# Fitting a minibinder to a PIN-like domain protein

How can a small helical protein cover a patch of leucines, isoleucines and alanines while accommodating the polar groups around it? Nonpolar surfaces call for a close fit, whereas charges and amides need partners or access to water. This is the problem posed by a largely helical site on the PIN-like domain-containing protein of Actinobacillus seminis.

Target sequence: MLDIEELERNEANNFISFFDFIRLFVDKNPNIPLNKIIKFIESKFDPFEPDVVFVEESFFKVEDSYPSIFWDFIAALRDRTEKGIDTYYFIDDDNYNRYFLYKSKMLSTFAIPEALTNNNKDEITQLKATIEQLQEENRKQAEIIAQLEKKSADIVLEDYEADLPDGINADKLANFISLIINPELLEKNGEIPSYSRLHSKLDTKHKGNRLIPSKNTIKKYLNQL

Starting binder: KITKSEAFSIFDLIASLSRLAAGNSRFRKHMRRVRRDLRRYFGLDENEELRREFERRFRRRRR

Predicted structure:
């Protein structure tokens, strides 16, 4: 059966990006300046041989280009070293990421072992397995968290009848809190009035409201603080 | 106009009183309404500093 994605992956294995090609040399020679690496590549390379391939979205397309495109890239790398700019991460230039070289030709030209161009397939396979394991662990942990949230809700239901401090009624306390939201009940500098003054202020502001707690009840609430 | 000091005093008082019955489910139902009214009264949607201080006081359980 034709699997277009598999056919594309198989074709991609025949190529190496310009970035990855240069990286092969840089990674193996960490103490050698990039300009010397470039000079070595130039010394080994026939300027008219490498075909440059660029990537369209889904398929490799052979660029019907003069071989000078490769030399233009090499010259650009060399020129960047003139200013001492670290060009190891030249990937910001889309041209270095969009153009590829025939892998077999590069390997033979520079006698590069095929193993060095292995795109970490074994590492990628291991990372994929690790990702799947972590995703399964995350799913199991999410299930445990859901169970703990159920238990916490059940604990709240059992605490529905939890004891309140003596003399504290939940409905009456909530009503008191709703009455004291208004900052007009505070003293001038934002201080909390005495229980007696607070009662007076509530009685004046909410005249006739039966939900106003007694003076002693307000005293009890404030003393719990 | 309400000063920051006045708003913070009320936030502190209400948060302290709320902790007295925080374990009671009926009280918590009442407090949803009270917190909604408090948000509206102090304009917490329009004042980031007040909203942050309001939420900070209600998240702490030992003050």
């Amino acid at each position: 059966m034709l699997d277009i994605e598999e056919l594309e992956r198989n074709e991609a294995n025949n190529f190496i990006s310009f970035f990855d090609f240069i990286r092969l040399f840089v990674d193996k020679n960490p103490n050698i300046p990039l300009n010397k690496i470039i000079k070595f590549i130039e010394s080994k390379f026939d300027p008219f041989e490498p075909d440059v391939v660029f990537v369209e979205e889904s398929f490799f397309k052979v660029e019907d280009s003069y071989p000078s495109i490769f030399w233009d890239f090499i010259a650009a790398l060399r020129d960047r070293t003139e200013k001492g700019i670290d060009t190891y991460y030249f990937i910001d230039d889309d041209n270095y990421n969009r153009y590829f070289l025939y892998k077999s030709k590069m390997l033979s030209t520079f006698a590069i072992p095929e193993a060095l161009t292995n795109n970490n397939k074994d590492e990628i396979t291991q990372l994929k397995a690790t990702i799947e394991q972590l995703q399964e662990e995350n799913r199991k942990q999410a299930e445990i968290i859901a169970q703990l949230e159920k238990k916490s809700a059940d604990i709240v239901l059992e605490d529905y009848e939890a004891d309140l401090p003596d003399g504290i009624n939940a409905d009456k306390l909530a009503n008191f809190i709703s009455l004291i939201i208004n900052p007009e009940l505070l003293e001038k500098n934002g201080e909390i009035p005495s229980y007696s003054r607070l009662h007076s202020k509530l009685d004046t502001k909410h005249k006739g409201n039966r939900l106003i707690p007694s003076k002693n009840t307000i005293k009890k609430y404030l003393n719990q603080l | 106009k309400i000063t920051k000091s006045e708003a913070f005093s009320i936030f502190d008082l209400i948060a302290s009183l709320s902790r007295l019955a925080a374990g009671n489910s009926r009280f918590r139902k009442h407090m949803r309404r009270v917190r909604r009214d408090l948000r509206r009264y102090f304009g917490l949607d329009e004042n980031e500093e007040l909203r942050r201080e309001f939420e900070r006081r209600f998240r702490r359980r030992r003050r």

Every structure here, and every gain, loss or tie, is estimated by computation rather than measured. Each step edits the reference, meaning the best binder so far. Target residues are identified as such; all others belong to the binder.

## Helix 2 and the loops

Step 1. What does H30R, in helix 2, do?

Prediction: The modelled interface improves, and H30R is carried forward. H30 hydrogen-bonds to target D171 and rests against target A174. In a shifted pose, arginine keeps the alanine contact, forms a salt bridge with target D171 and hydrogen-bonds to target N175. Its reach and charge probably suit this polar edge.

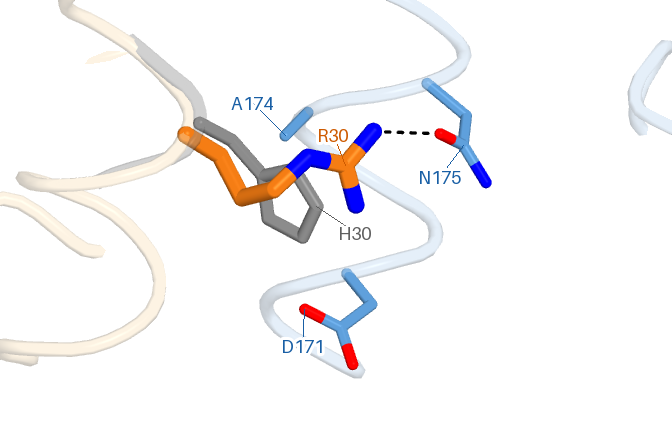
H30R beside target D171, A174 and N175, with the old side chain gray, the new one orange and target residues blue. Dashes in these pictures mark polar contacts in a single prediction; a bond that most other predictions lack is treated as absent in the text.

Step 2. How do F42R in helix 2 and D45L in the following loop fare?

Prediction: The variant is far inferior by the score and is dropped. In the reference, F42 lies against target P183, while D45 has no lasting partner. Placing a charge against proline's nonpolar ring may be costly, but the variant cannot be positioned reliably, and either edit could be responsible.

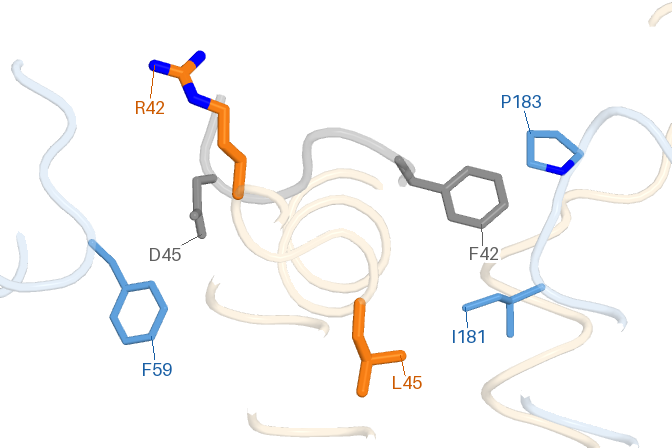
F42R and D45L overlaid on the reference pose, with target F59, I181 and P183.

Step 3. What follows from G23Y, in the loop between helices 1 and 2?

Prediction: Computed binding is about level, so the reference keeps glycine. The pose moves, but neither residue holds a steady contact with the target, suggesting that the added ring finds little to cover.

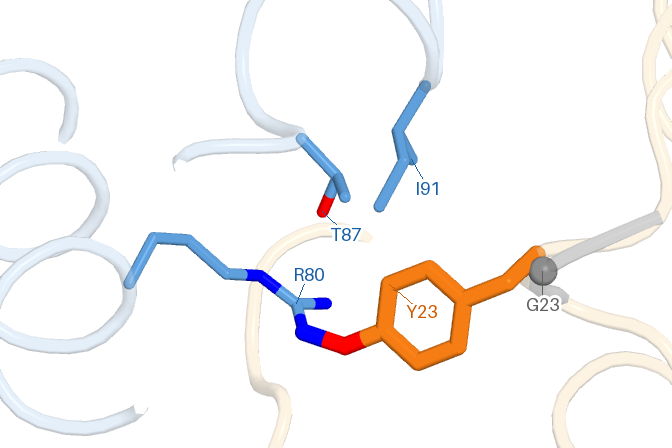
G23Y with target R80, T87 and I91.

## Helix 1 and the nonpolar patch

Step 4. What is the effect of S18A with A21K, both in helix 1?

Prediction: The design is much less likely to bind, by the model, and neither edit is kept. S18 only grazes target I177, and A21 brushes target L164 and L173. A long, charged lysine may fit poorly near those leucines, though there is no dependable pose to confirm this, and the edits are not separated.

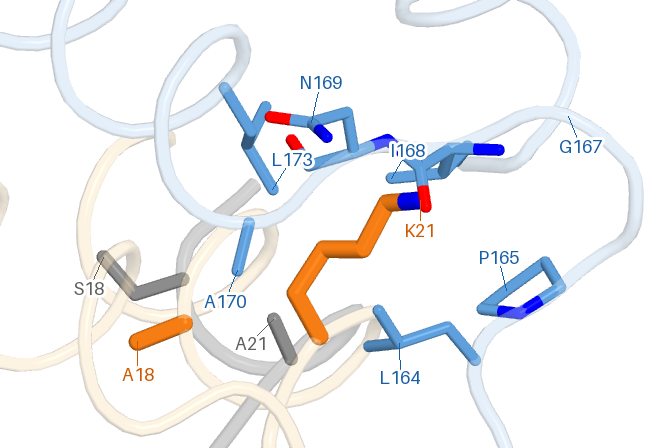
A21K and S18A overlaid on the reference pose, with target residues including L164, I168, A170 and L173.

Step 5. How does helix 1 respond to I14L with S16I?

Prediction: Computed binding goes down sharply, and the reference stands. I14 nestles against target I177, I180 and I181, while S16 meets target L225. The variant's placement is uncertain. Leucine's different branching might spoil a close fit, or isoleucine might crowd the space serine occupies.

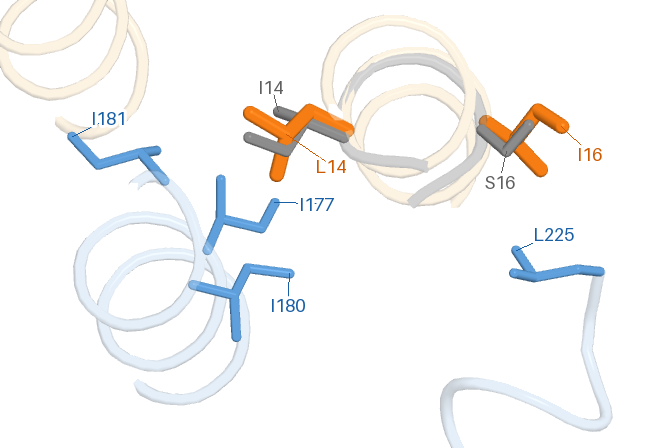
I14L and S16I overlaid on the reference pose, with target I177, I180, I181 and L225.

Step 6. What happens with L13S alone, in the same helix?

Prediction: It is predicted to bind far worse, so leucine stays. L13 covers target I180 and I192, whereas serine reaches only the latter. The pose shifts, and I14 also loses target I180. A small polar side chain apparently leaves too much of this hydrophobic surface uncovered.

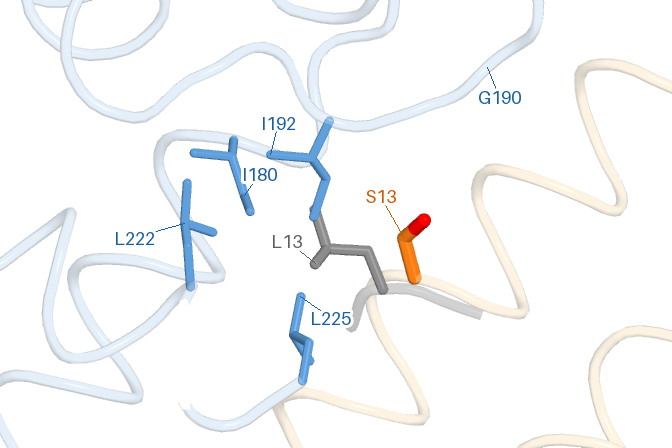
L13S with target I180, G190, I192, L222 and L225.

Step 7. What comes of pairing F27R and F42A, at opposite ends of helix 2?

Prediction: The modelled interface deteriorates greatly, and both edits are discarded. F27 spans target A170, L173, A174 and I177, and F42 covers target P183. No trustworthy pose emerges. Removing both rings plausibly sacrifices nonpolar packing, but each edit's share is unknown.

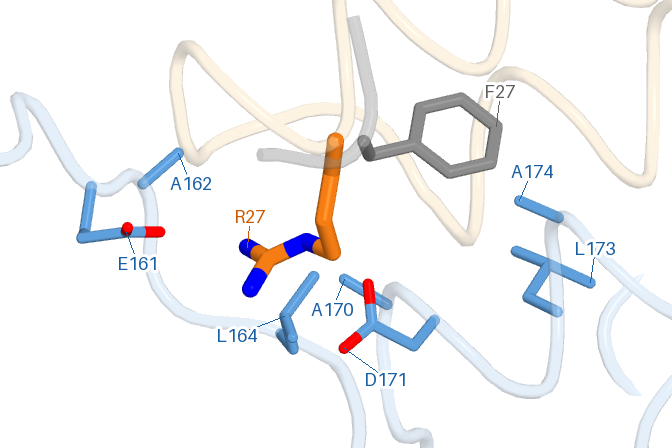
F27R overlaid on the reference pose, with target residues including A170, D171, L173 and A174.

## The edges of the interface

Step 8. Near the binder's N terminus, what do I2T and E6Q do?

Prediction: This pair is predicted to bind much worse and is set aside. In the reference, I2 touches target P183, and E6 leans on target L186. The model cannot settle on a placement for the variant. Threonine's smaller nonpolar surface or the loss of glutamate's charge could matter.

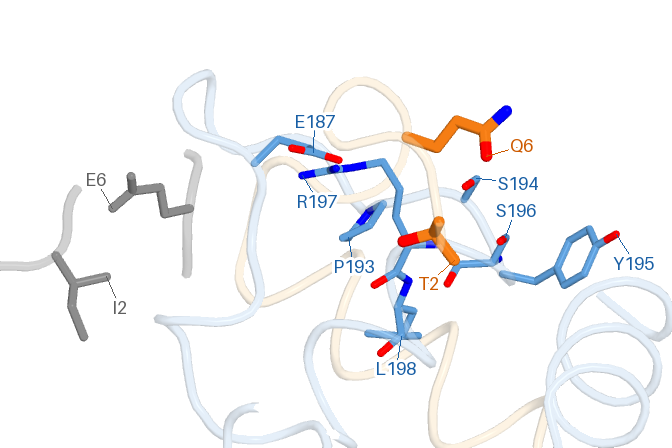
I2T and E6Q overlaid on the reference pose, with target residues including E187, P193, Y195 and R197.

Step 9. How do L20I in helix 1 and N24K in the next loop compare with the reference?

Prediction: Together they are superior by the score, and both are adopted. I20 retains leucine's contacts with target L173 and Q224 and adds target I168. Position 24 trades a hydrogen bond to target E161 for packing against target L164.

As the pose adjusts, V34 moves from target S178 to target I177. Target D171 loses both its contact with R26 and its salt bridge with R30. Added nonpolar contact may outweigh those losses, although neither edit can be credited alone.

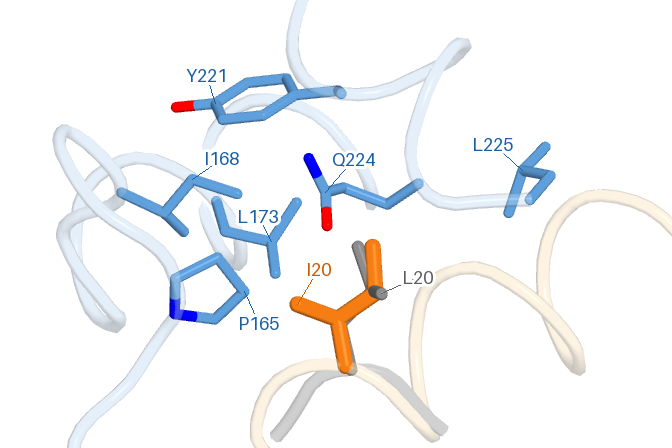
L20I with target residues including P165, I168, L173 and Q224.

Step 10. What does F42Y, in helix 2, change?

Prediction: Computed binding goes up, and Y42 joins the reference. The ring still lies against target P183, and the side chain now hydrogen-bonds to the backbone of target I181. In the shifted pose, Y41 gains packing against target N182, while I20 loses target I168. The likely benefit is a hydroxyl that finds a partner without costing the ring its contact.

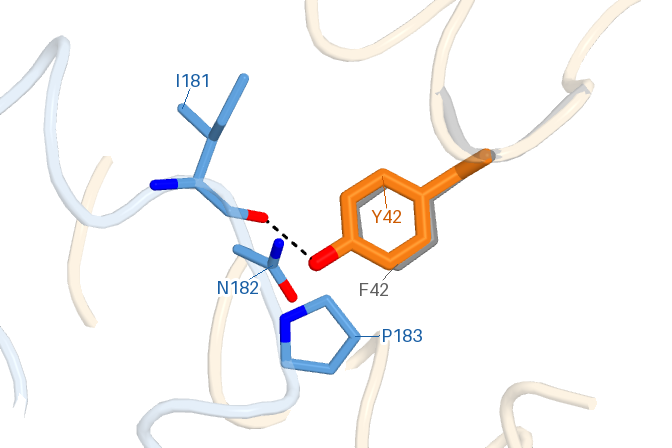
F42Y with target I181, N182 and P183.

Step 11. What results from I2E in the N-terminal loop with S18Y in helix 1?

Prediction: The variant is less likely to bind, by the model, and is not retained. Glutamate gives up isoleucine's contact with target P183, while tyrosine, like serine, merely skims target I177. The binder shifts: I20 regains target I168, R30 recovers its salt bridge to target D171, and V34 swaps target I177 for target S178. The lost proline contact may explain the decline, but S18Y cannot be excluded.

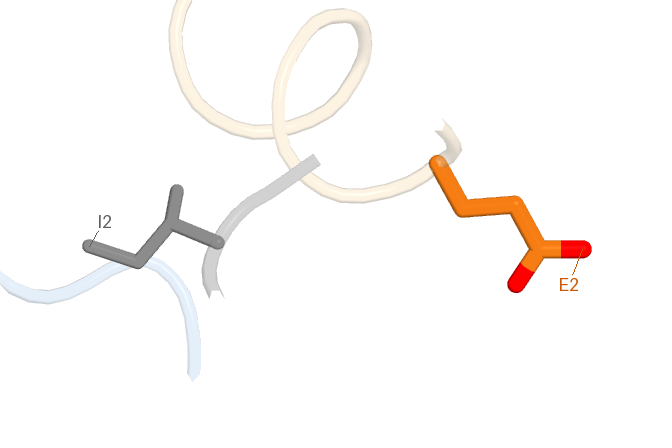
I2E, with no target residue near enough to be drawn.

## The contact faces of helices 1 and 2

Step 12. How does F27M, in helix 2, fare?

Prediction: By the score it is far inferior, so F27 remains. Methionine preserves the contacts with target A170, L173 and A174 but misses target I177. With the change in pose, M31 loses target A174, Y41 loses its packing against target N182, and V34 gains target S178. A flexible chain seems a poor substitute for the broad, rigid ring.

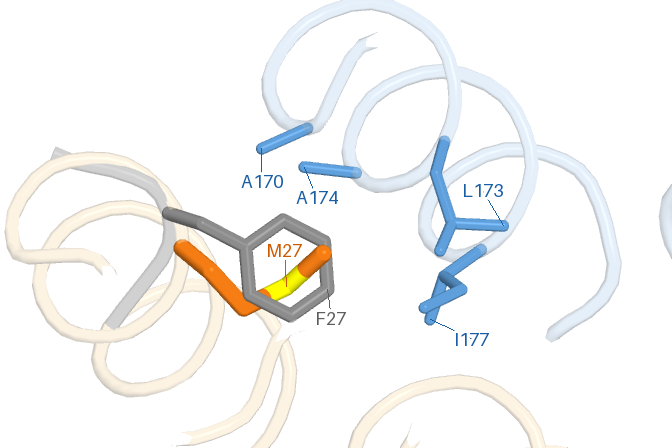
F27M with target A170, L173, A174 and I177.

Step 13. What about F27L together with E55V in helix 3?

Prediction: Computed binding falls steeply, leaving the reference unchanged. E55 has no persistent target contact, whereas F27 stretches from target A170 to target I177. Loss of the ring would fit the previous step, but the new contacts cannot be read reliably, and E55V may contribute.

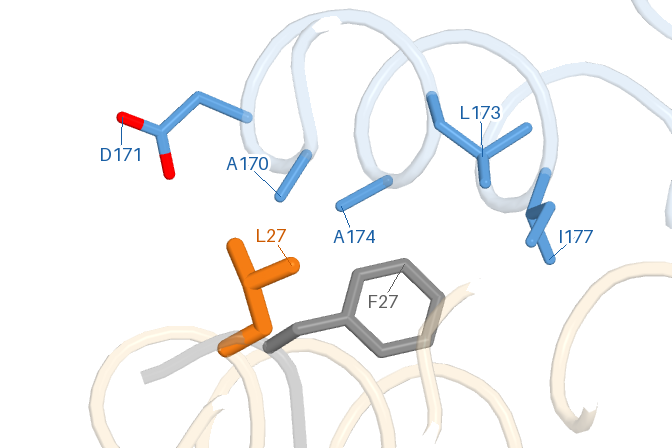
F27L overlaid on the reference pose, with target A170, D171, L173, A174 and I177.

Step 14. One turn along helix 2, what does M31L do?

Prediction: The modelled interface deteriorates, and methionine is kept. M31 reaches target A174 and I177, while leucine meets only the latter. The shifted pose brings I20 to target I168 and V34 to target S178 without making up the difference. Methionine's longer, unbranched chain probably spans this surface better.

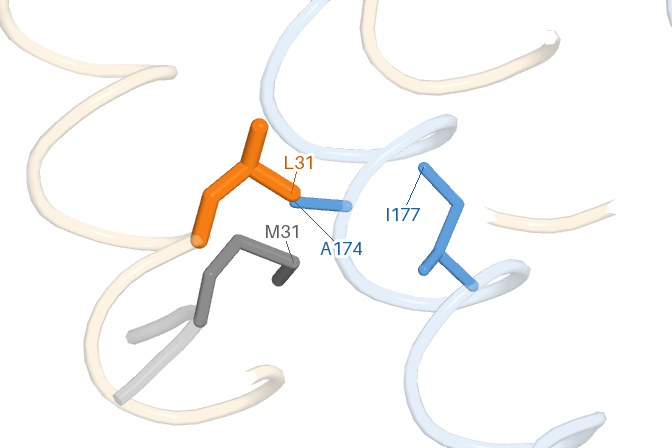
M31L with target A174 and I177.

Step 15. What is the outcome of S9T in helix 1 with Y41I in helix 2?

Prediction: The design is predicted to bind better and becomes the reference. S9 touches target L186 and hydrogen-bonds to the backbone of target G190; T9 instead sits against target I192. Y41 hydrogen-bonds to target N182 and contacts both it and target P183; I41 instead meets target I181. I20 recovers target I168 as the pose moves. Both edits exchange hydrogen bonds for nonpolar packing, which may explain their joint gain.

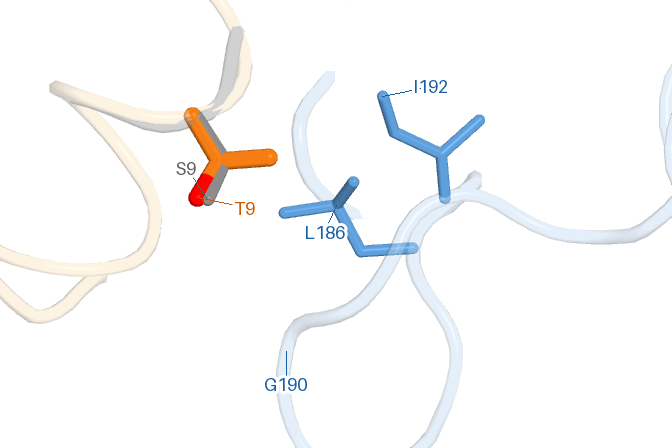
S9T with target L186, G190 and I192.

Step 16. How does L38I, in helix 2, compare?

Prediction: The score is essentially unchanged, and L38 stays. Despite a shift in pose, both isomers rest on target I181, so this contact appears to tolerate either branching pattern.

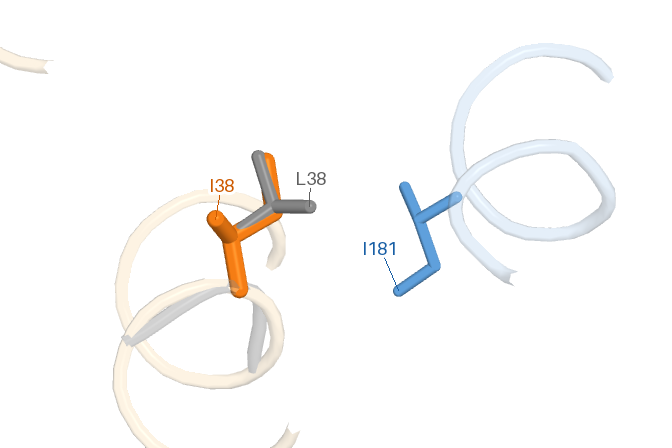
L38I with target I181.

## The whole interface

The best design comes from step 15 and carries S9T, L20I, N24K, H30R, Y41I and F42Y. It is predicted to bind far better than the starting binder, and its interface is modelled with confidence.

Final binder: KITKSEAFTIFDLIASLSRIAAGKSRFRKRMRRVRRDLRRIYGLDENEELRREFERRFRRRRR

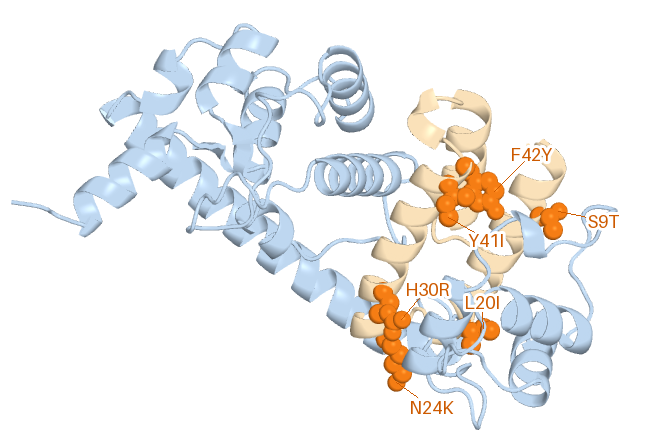
The final complex, with the target pale blue, the binder pale orange and side chains that differ from the start as orange spheres.

The predictions favor a closely fitted hydrophobic face across two helices. In helix 1, I10, L13, I14 and L17 together cover target I177, I180, I181 and their neighbors, although positions 10 and 17 are untested. Single edits support leucine at 13 and, in helix 2, an aromatic ring at 27 and methionine's reach at 31. Position 38 accepts leucine or isoleucine.

At the edges, the predictions favor arginine at 30, whose hydrogen bond to target N175 outlasts its salt bridge, and tyrosine at 42, which combines packing with a backbone hydrogen bond. I20 with K24, and T9 with I41, are supported as pairs.

They argue against shrinking L13, removing the ring at 27, or assuming that similar hydrophobic side chains are interchangeable. Less directly, paired edits warn against making position 2 polar or placing charges at 21, 27 or 42, where the binder faces nonpolar parts of the target.